The chemical problem at this site was to cover exposed hydrophobic side chains while also satisfying the charges and backbone groups scattered among them. The target was a Cro/Cl family transcriptional regulator, or possibly one domain of it, and the binder was a nanobody.

Target sequence: MLRKLIPQNAIARYIGVTPQAVNLWFSKNSVPSRFVLRVCELVEWKVTPHGLRPDLYPYPEDGIPDSLRKSNGITRD

Starting nanobody: QWQLVESGGGLVQAGGSLRLSCTASGFTLSNYAVGWYRQTAGNEREWVAFINRRGIIVYADSVKGRFTISRDNAKNTVYLQMNSLKPEDTAVYYCAATTMRRNSDDEYWGQGTPVTVSS

Predicted complex (target, then binder):
Amino acid sequence: MLRKLIPQNAIARYIGVTPQAVNLWFSKNSVPSRFVLRVCELVEWKVTPHGLRPDLYPYPEDGIPDSLRKSNGITRD
Amino acid sequence: QWQLVESGGGLVQAGGSLRLSCTASGFTLSNYAVGWYRQTAGNEREWVAFINRRGIIVYADSVKGRFTISRDNAKNTVYLQMNSLKPEDTAVYYCAATTMRRNSDDEYWGQGTPVTVSS
Repeated sequence: MLRKLIPQNAIARYIGVTPQAVNLWFSKNSVPSRFVLRVCELVEWKVTPHGLRPDLYPYPEDGIPDSLRKSNGITRD
Repeated sequence: QWQLVESGGGLVQAGGSLRLSCTASGFTLSNYAVGWYRQTAGNEREWVAFINRRGIIVYADSVKGRFTISRDNAKNTVYLQMNSLKPEDTAVYYCAATTMRRNSDDEYWGQGTPVTVSS
């Protein structure tokens, strides 16, 4: 689940859909394939493509930009 | 030691403008995504605007075209420029910062700054 501060309403406006559609996507892990990367972009890969659609992105770092993959292999805060 | 502090609220006539500031102390705000929210008495807090660290900006439909969010990293501050204000914009405005790092759930909220728009 995304955090309260990353409101599903912001995702809805960024994608161009209703907040109800976004809520359904996250409750059922059903983000449409064409929007997965855009959602991840907005939240700066805090949620990954694998986390949203493991059926489409079967490995944990699938769909993550190469620069973030190296960082993601070593926790950095 | 950490704080977010909103400022710039006040009383303004309909059609007027205000600029809200959200300044962080004790941490570096450029490492966080920032959202503006507002709340009227008896209602749930309403999201207004969002800016991530890469500069992607999103607005609620009710404010799009009238409000502008911006970030000044040198001043450790995020702004909300509110133009063409309406009485329905009357609320307490809050800024909030959240980390975008996957292994952290840090979030910070300000105390709020009241805005009143008179007709």

All structures and effects on binding described here came from computed complexes, not measurements. Numbering runs sequentially along each chain rather than following an antibody scheme.

In the starting model, the nanobody's framework Trp47 and CDR2 Val58 lay against the target helix carrying Ala10 and Arg13. Other CDR2 residues met target Glu41, Leu42 and Glu44, while CDR3 reached target Leu5, Lys46 and the C-terminal tail. Each mutant was built on the running best, initially this starting design. Residues below belong to the nanobody unless marked as the target's.

## Mutant 1

Val58Trp in CDR2 was predicted to be very harmful. Valine had rested against target Ala10, Arg13 and Tyr14, whereas the mutant could not be placed reliably. An indole was probably too large for a position so close to the helix.

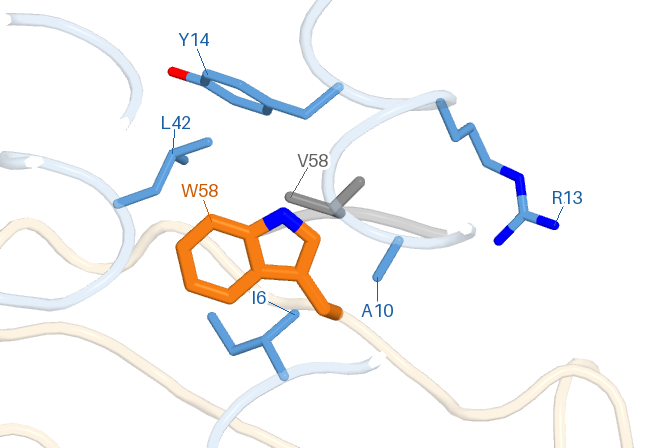
Val58Trp near target Ala10, Arg13 and Tyr14, with the old side chain gray, the new one orange and target residues blue. The close-ups each come from a single predicted structure, whose polar contacts are dashed; the discussion ignores those that don't recur across predictions.

## Mutant 2

The CDR2 swap Asn52Thr was predicted to be harmful. Asparagine had hydrogen-bonded to the backbone of target Glu41 and Leu42, and no convincing complex formed without it. Threonine's shorter, branched side chain may have been unable to reproduce the amide's geometry.

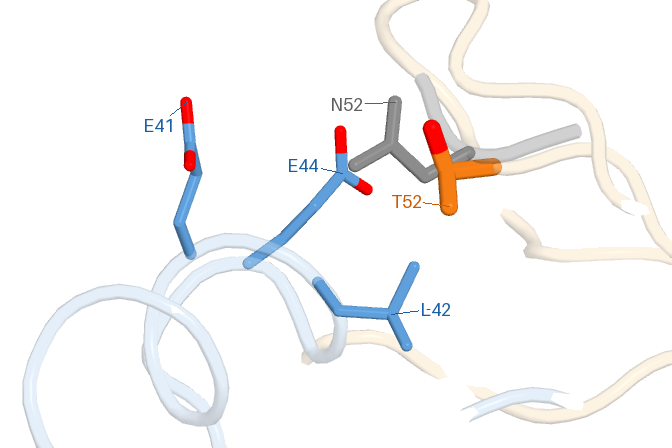
Asn52Thr beside target Glu41, Leu42 and Glu44.

## Mutant 3

Together, Met100Arg and Asp105Thr in CDR3 were predicted to be harmful. Methionine had covered target Val43 and Glu44, and aspartate had grazed target Lys46. The new binding mode was uncertain. Extra positive charge near that lysine may have been unfavorable, but neither swap was tested alone.

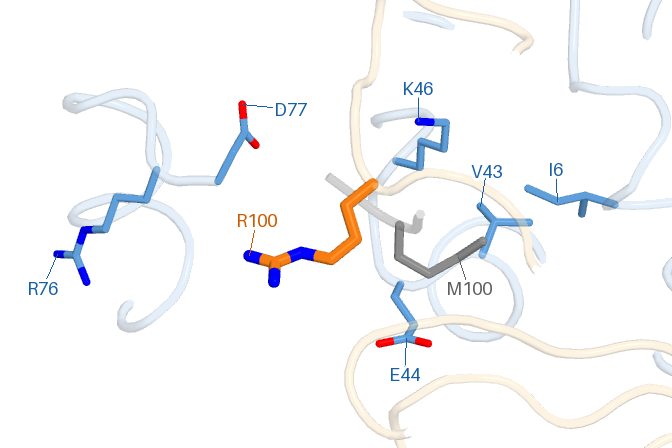
Met100Arg laid onto the earlier pose, near target Val43, Glu44 and Lys46.

## Mutant 4

Pairing Phe50Leu with Ile56Trp in CDR2 was predicted to be severely harmful. Both original residues had touched target Leu42, with Ile56 also meeting target Tyr14 and Glu41. No dependable arrangement emerged, perhaps because shrinking one side chain and enlarging the other spoiled their shared fit.

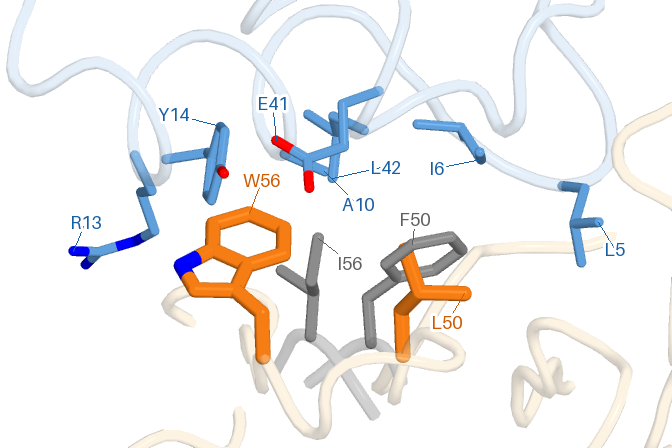
Phe50Leu and Ile56Trp around target Tyr14, Glu41 and Leu42.

## Mutant 5

Arg53Tyr with Tyr59Gln, both in CDR2, came out as harmful in the prediction. Arg53 had held target Glu44 through a salt bridge and a backbone hydrogen bond, while Tyr59 only brushed target Arg13. Losing the charge pair seemed the likelier cause, although the mutant's placement was too uncertain to tell.

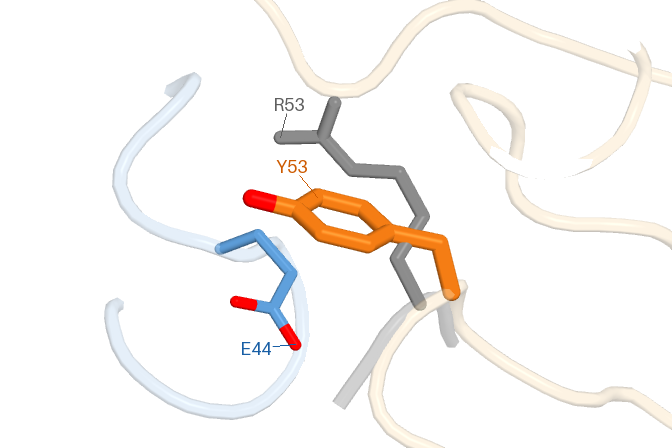
Arg53Tyr next to target Glu44.

## Mutant 6

Asn52Leu in CDR2 plus Arg102Tyr in CDR3 was predicted to be highly harmful. Leucine could not make asparagine's side-chain hydrogen bonds, and tyrosine replaced a flexible arginine lying along target Trp45, Lys46, Thr48 and Asn72. Either could have contributed to the lack of a well-defined complex.

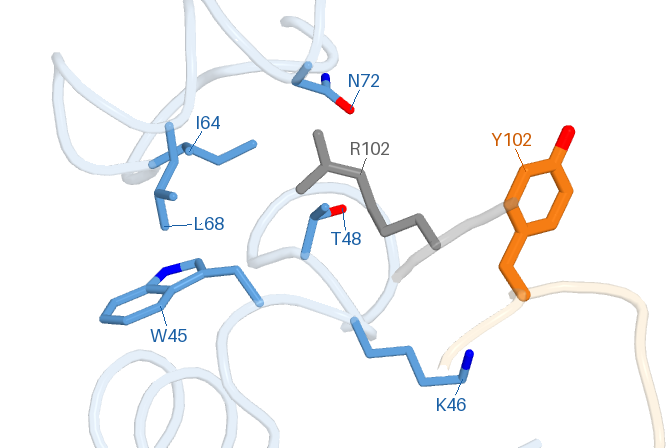
Arg102Tyr superimposed on the earlier pose, near target Trp45, Lys46 and Asn72.

## Mutant 7

For Arg54Trp in CDR2 with Asp105Tyr in CDR3, the predicted effect was very harmful. Arg54 had only skimmed target Glu44, Trp45 and Leu68, as Asp105 had target Lys46. The mutant found no reliable orientation, suggesting that light contact did not guarantee room for aromatic rings.

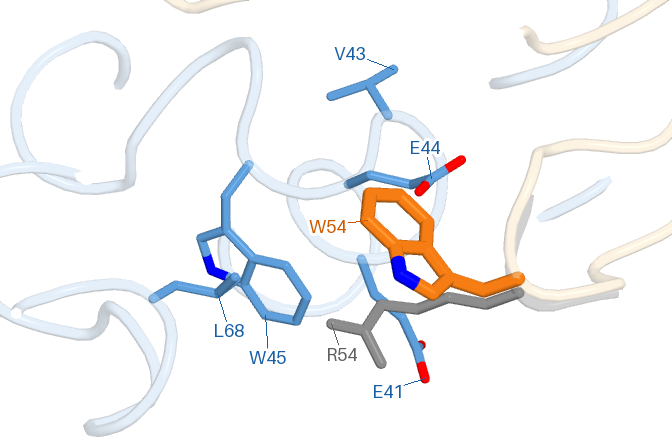
Arg54Trp overlaid on the earlier pose, beside target Glu44, Trp45 and Leu68.

## Mutant 8

The CDR3 swaps Met100Leu and Glu107Thr were predicted to be harmful. Met100 had lain on target Val43 and Glu44, and Glu107 on target Leu5. The shorter, branched replacements may have reached these surfaces poorly, but the model was too doubtful to show it.

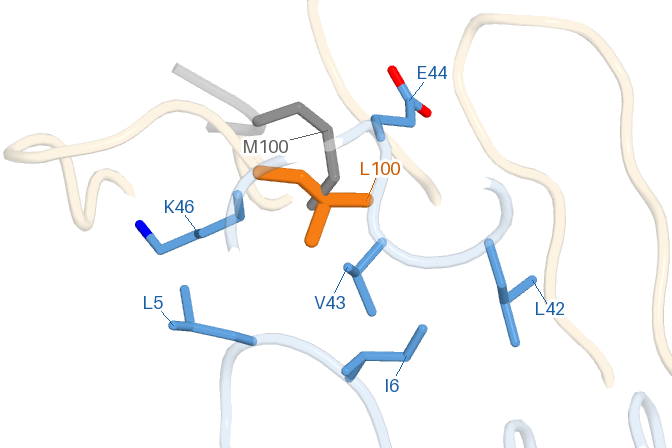
Met100Leu near target Leu5, Val43 and Glu44.

## Mutant 9

In CDR2, Phe50Val with Arg54Asn was predicted to be harmful. Position 50 traded target Leu42 for target Ile6, and Asn54 only grazed target Glu44. Trp47 also lost its contact with target Arg13, while Lys64 brought a like charge near that arginine. Removing the ring may have let the interface shift.

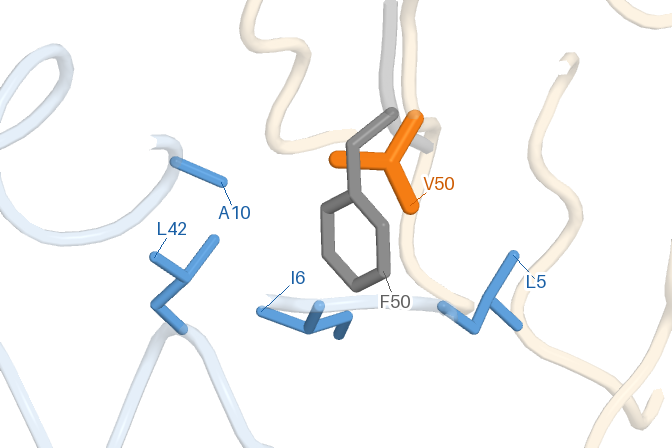
Phe50Val with target Ile6, Ala10 and Leu42.

## Mutant 10

Gly35Leu in CDR1 was predicted to be helpful and became the running best. Glycine had made no consistent contact, whereas leucine reached target Leu5. Filling an empty space with hydrophobic surface apparently outweighed the loss of Ile56's contact with target Leu42.

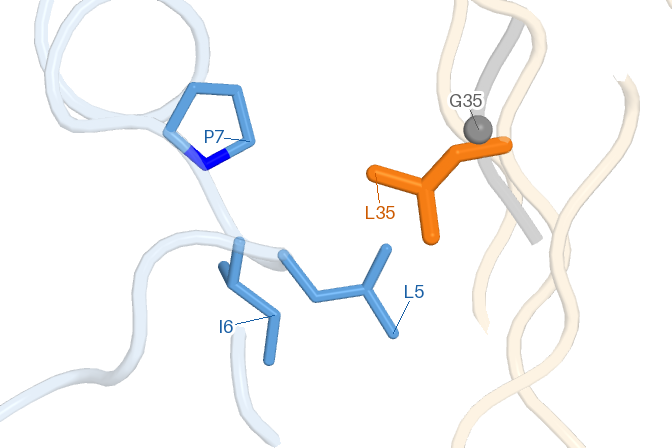
Gly35Leu facing target Leu5, Ile6 and Pro7.

## Mutant 11

Adding Thr98Tyr and Met100Gly in CDR3 was predicted to be harmful. Tyrosine only brushed target Leu5, where threonine had packed, and glycine gave up nearly all of methionine's contact with target Ile6, Val43 and Glu44. Arg54 gained a salt bridge to target Glu41, but Asp105 lost one to target Lys46. Reduced packing was a plausible cause.

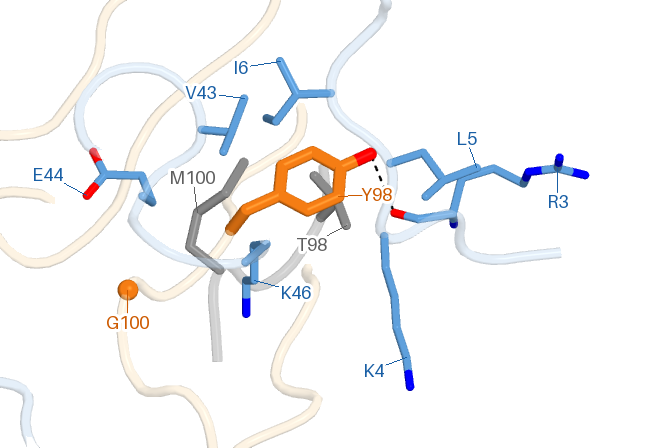
Thr98Tyr and Met100Gly near target Leu5, Val43 and Glu44.

## Mutant 12

On its own, Arg102Tyr was predicted to be very harmful. In the running best, this arginine lay against target Trp45 and Lys46, formed a salt bridge with target Glu61 and hydrogen-bonded through its backbone to target Asp77. Tyrosine left the complex unresolved, possibly because its rigid ring fitted badly here.

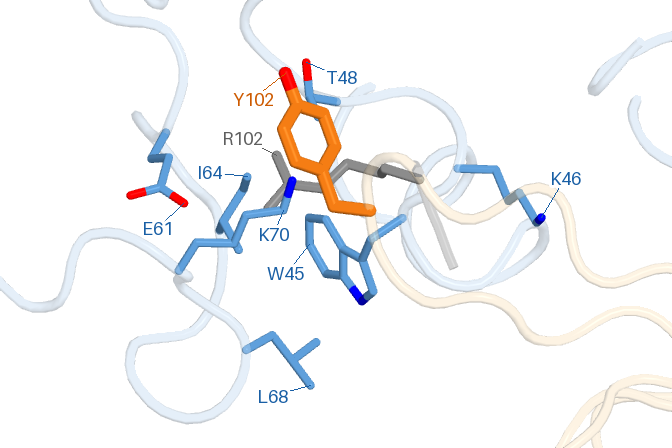
Arg102Tyr among target Trp45, Lys46 and Glu61.

## Mutant 13

Asn103Trp and Glu107Ile in CDR3 were predicted to be strongly harmful. Position 103 went from grazing target Asp77 to packing against target Ile74, and Ile56 regained target Leu42. However, position 107 loosened on target Leu5, which also lost its contact with Trp109 and its backbone hydrogen bond with Tyr37. Those losses probably outweighed the gains.

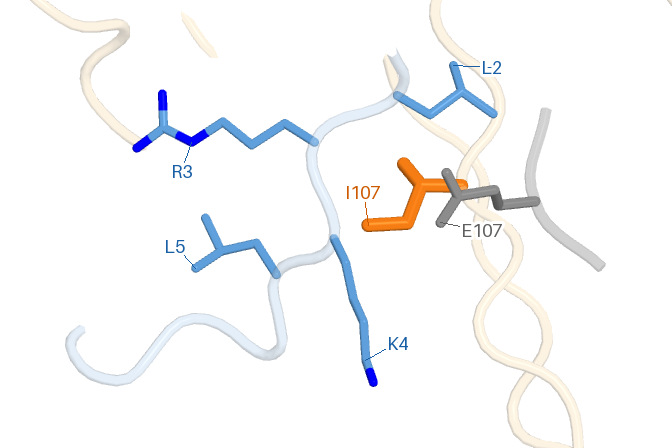
Glu107Ile beside target Arg3 and Leu5.

## Mutant 14

Combining Asn52Ser and Ile56Val in CDR2 was predicted to be very harmful. Asn52 had bonded to the backbone of target Leu42, and Ile56 had covered target Tyr14 and Glu41. With both shortened, no trustworthy complex remained, suggesting that similar chemistry could not replace reach.

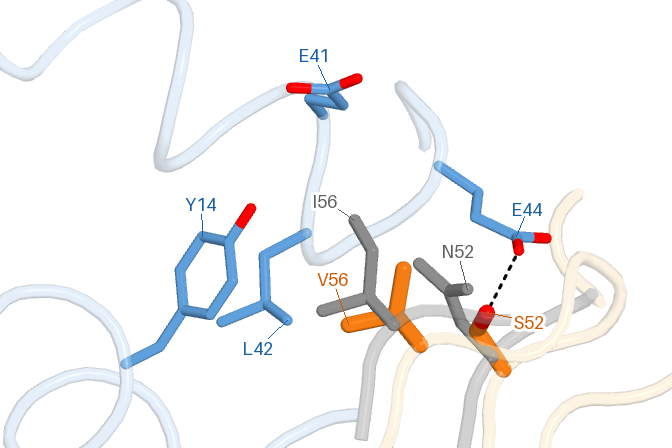
Asn52Ser and Ile56Val near target Tyr14, Glu41 and Leu42.

## Mutant 15

Leu35Ile in CDR1 was predicted to be harmful, so leucine stayed. Both isomers contacted target Leu5, and the contacts did not explain the difference.

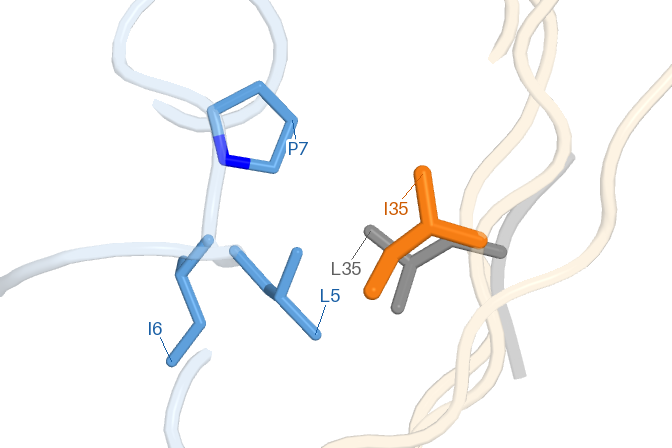
Leu35Ile alongside target Leu5, Ile6 and Pro7.

## Mutant 16

The CDR3 pair Thr98Glu and Arg102Thr was predicted to be helpful, and both were carried forward. Position 98 loosened to light contact with target Lys4 and Leu5, while Thr102 left arginine's partners for target Arg76. Thr99 gained a backbone hydrogen bond to target Lys46, Tyr37 met target Pro7, and Ile56 recovered target Leu42, although Tyr37 and Trp109 lost their holds on target Leu5.

The benefit may have come from this wider resettling, with neither swap separately responsible as far as one could tell. Arginine's charge was evidently dispensable here, which pointed toward shape as tyrosine's earlier problem.

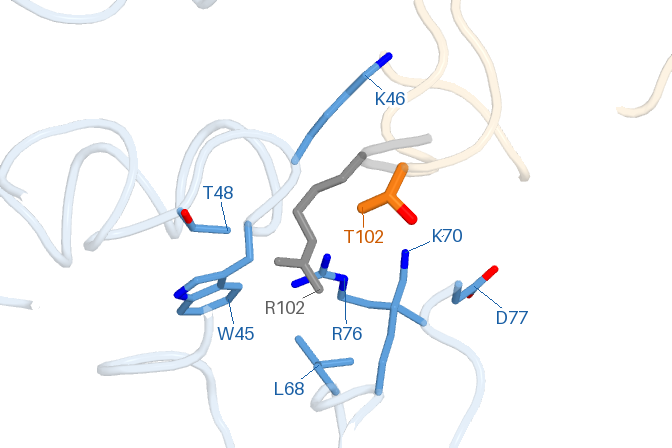
Arg102Thr with target Trp45, Lys46 and Arg76.

## Mutant 17

Arg54Tyr in CDR2 with Met100Ala in CDR3 was predicted to be harmful. Tyrosine kept target Glu44 and Trp45 and added target Glu41, but alanine no longer reached target Val43. Despite new hydrogen bonds to the target backbone, Arg53 lost its salt bridge to target Glu44, and Leu35 and Tyr37 left target Pro7. These losses may have tipped the balance.

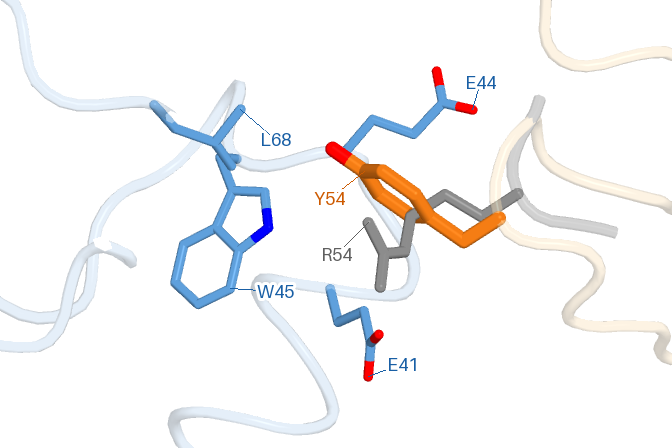
Arg54Tyr beside target Glu41, Glu44 and Trp45.

## Mutant 18

Thr99Ser with Met100Phe in CDR3 was predicted to be helpful, giving a new running best. Position 99 lost its backbone hydrogen bond to target Lys46, but phenylalanine kept methionine's contacts with target Val43 and Glu44 and added target Leu5 and Lys46. A broad ring bridging these two stretches was a plausible explanation, although serine's contribution was not separated.

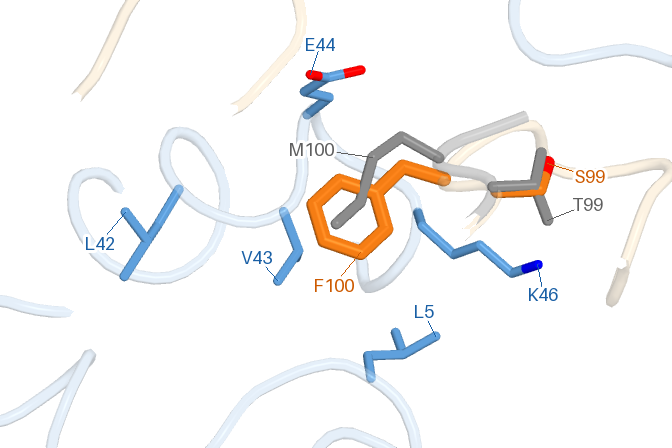
Thr99Ser and Met100Phe near target Leu5, Val43, Glu44 and Lys46.

## Mutant 19

The CDR3 swap Arg101Thr was predicted to be very harmful. Both residues made the same backbone hydrogen bond to target Lys46, so the contacts left this large effect unexplained.

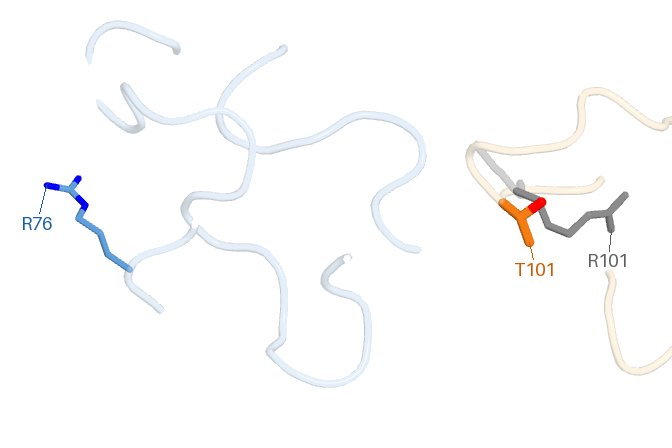
Arg101Thr shown with target Arg76.

## The design and its interface

Mutant 18 was the overall best, with predicted binding far better than the start. It carried Gly35Leu, Thr98Glu, Thr99Ser, Met100Phe and Arg102Thr.

Final sequence: QWQLVESGGGLVQAGGSLRLSCTASGFTLSNYAVLWYRQTAGNEREWVAFINRRGIIVYADSVKGRFTISRDNAKNTVYLQMNSLKPEDTAVYYCAAESFRTNSDDEYWGQGTPVTVSS

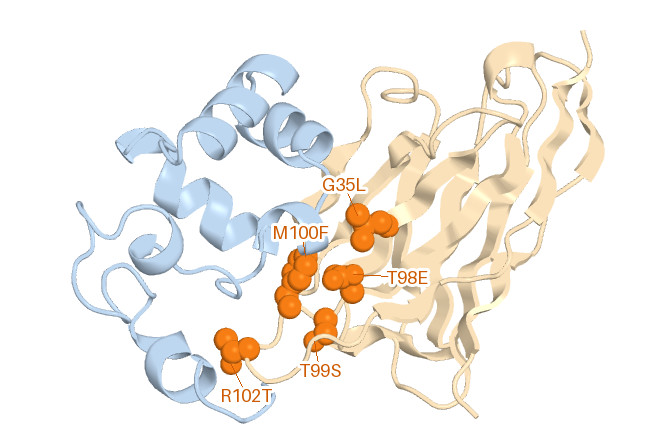
The whole final complex, with the target pale blue, the nanobody pale orange and side chains differing from the start as orange spheres.

The predictions favored a closely fitted hydrophobic surface. Trp47 and Val58 covered the target helix around Ala10 and Arg13, Phe50 and Ile56 met target Leu42, and Leu35 and Tyr37 ended up on target Pro7. Leucine was preferred to glycine or isoleucine at position 35. At position 100, only phenylalanine among the replacements appeared in a helpful mutant, though all were tested in pairs.

Around that surface, the models favored specific polar partners: Asn52's amide for the backbone of target Leu42, positive Arg53 for target Glu44 and Asp77, and negative Asp61 and Asp105 for target Arg13 and Lys46, respectively. The backbones of Arg101 and Ser104 also held that lysine.

Single swaps argued against tryptophan at 58, tyrosine at 102, and threonine at 52 or 101. Paired swaps suggested, less directly, avoiding size changes at 50 and 56 or very small residues at 100. Every mutant that altered CDR2 fared worse, so the predictions favored keeping that loop intact and extending the packing from CDR1 and CDR3.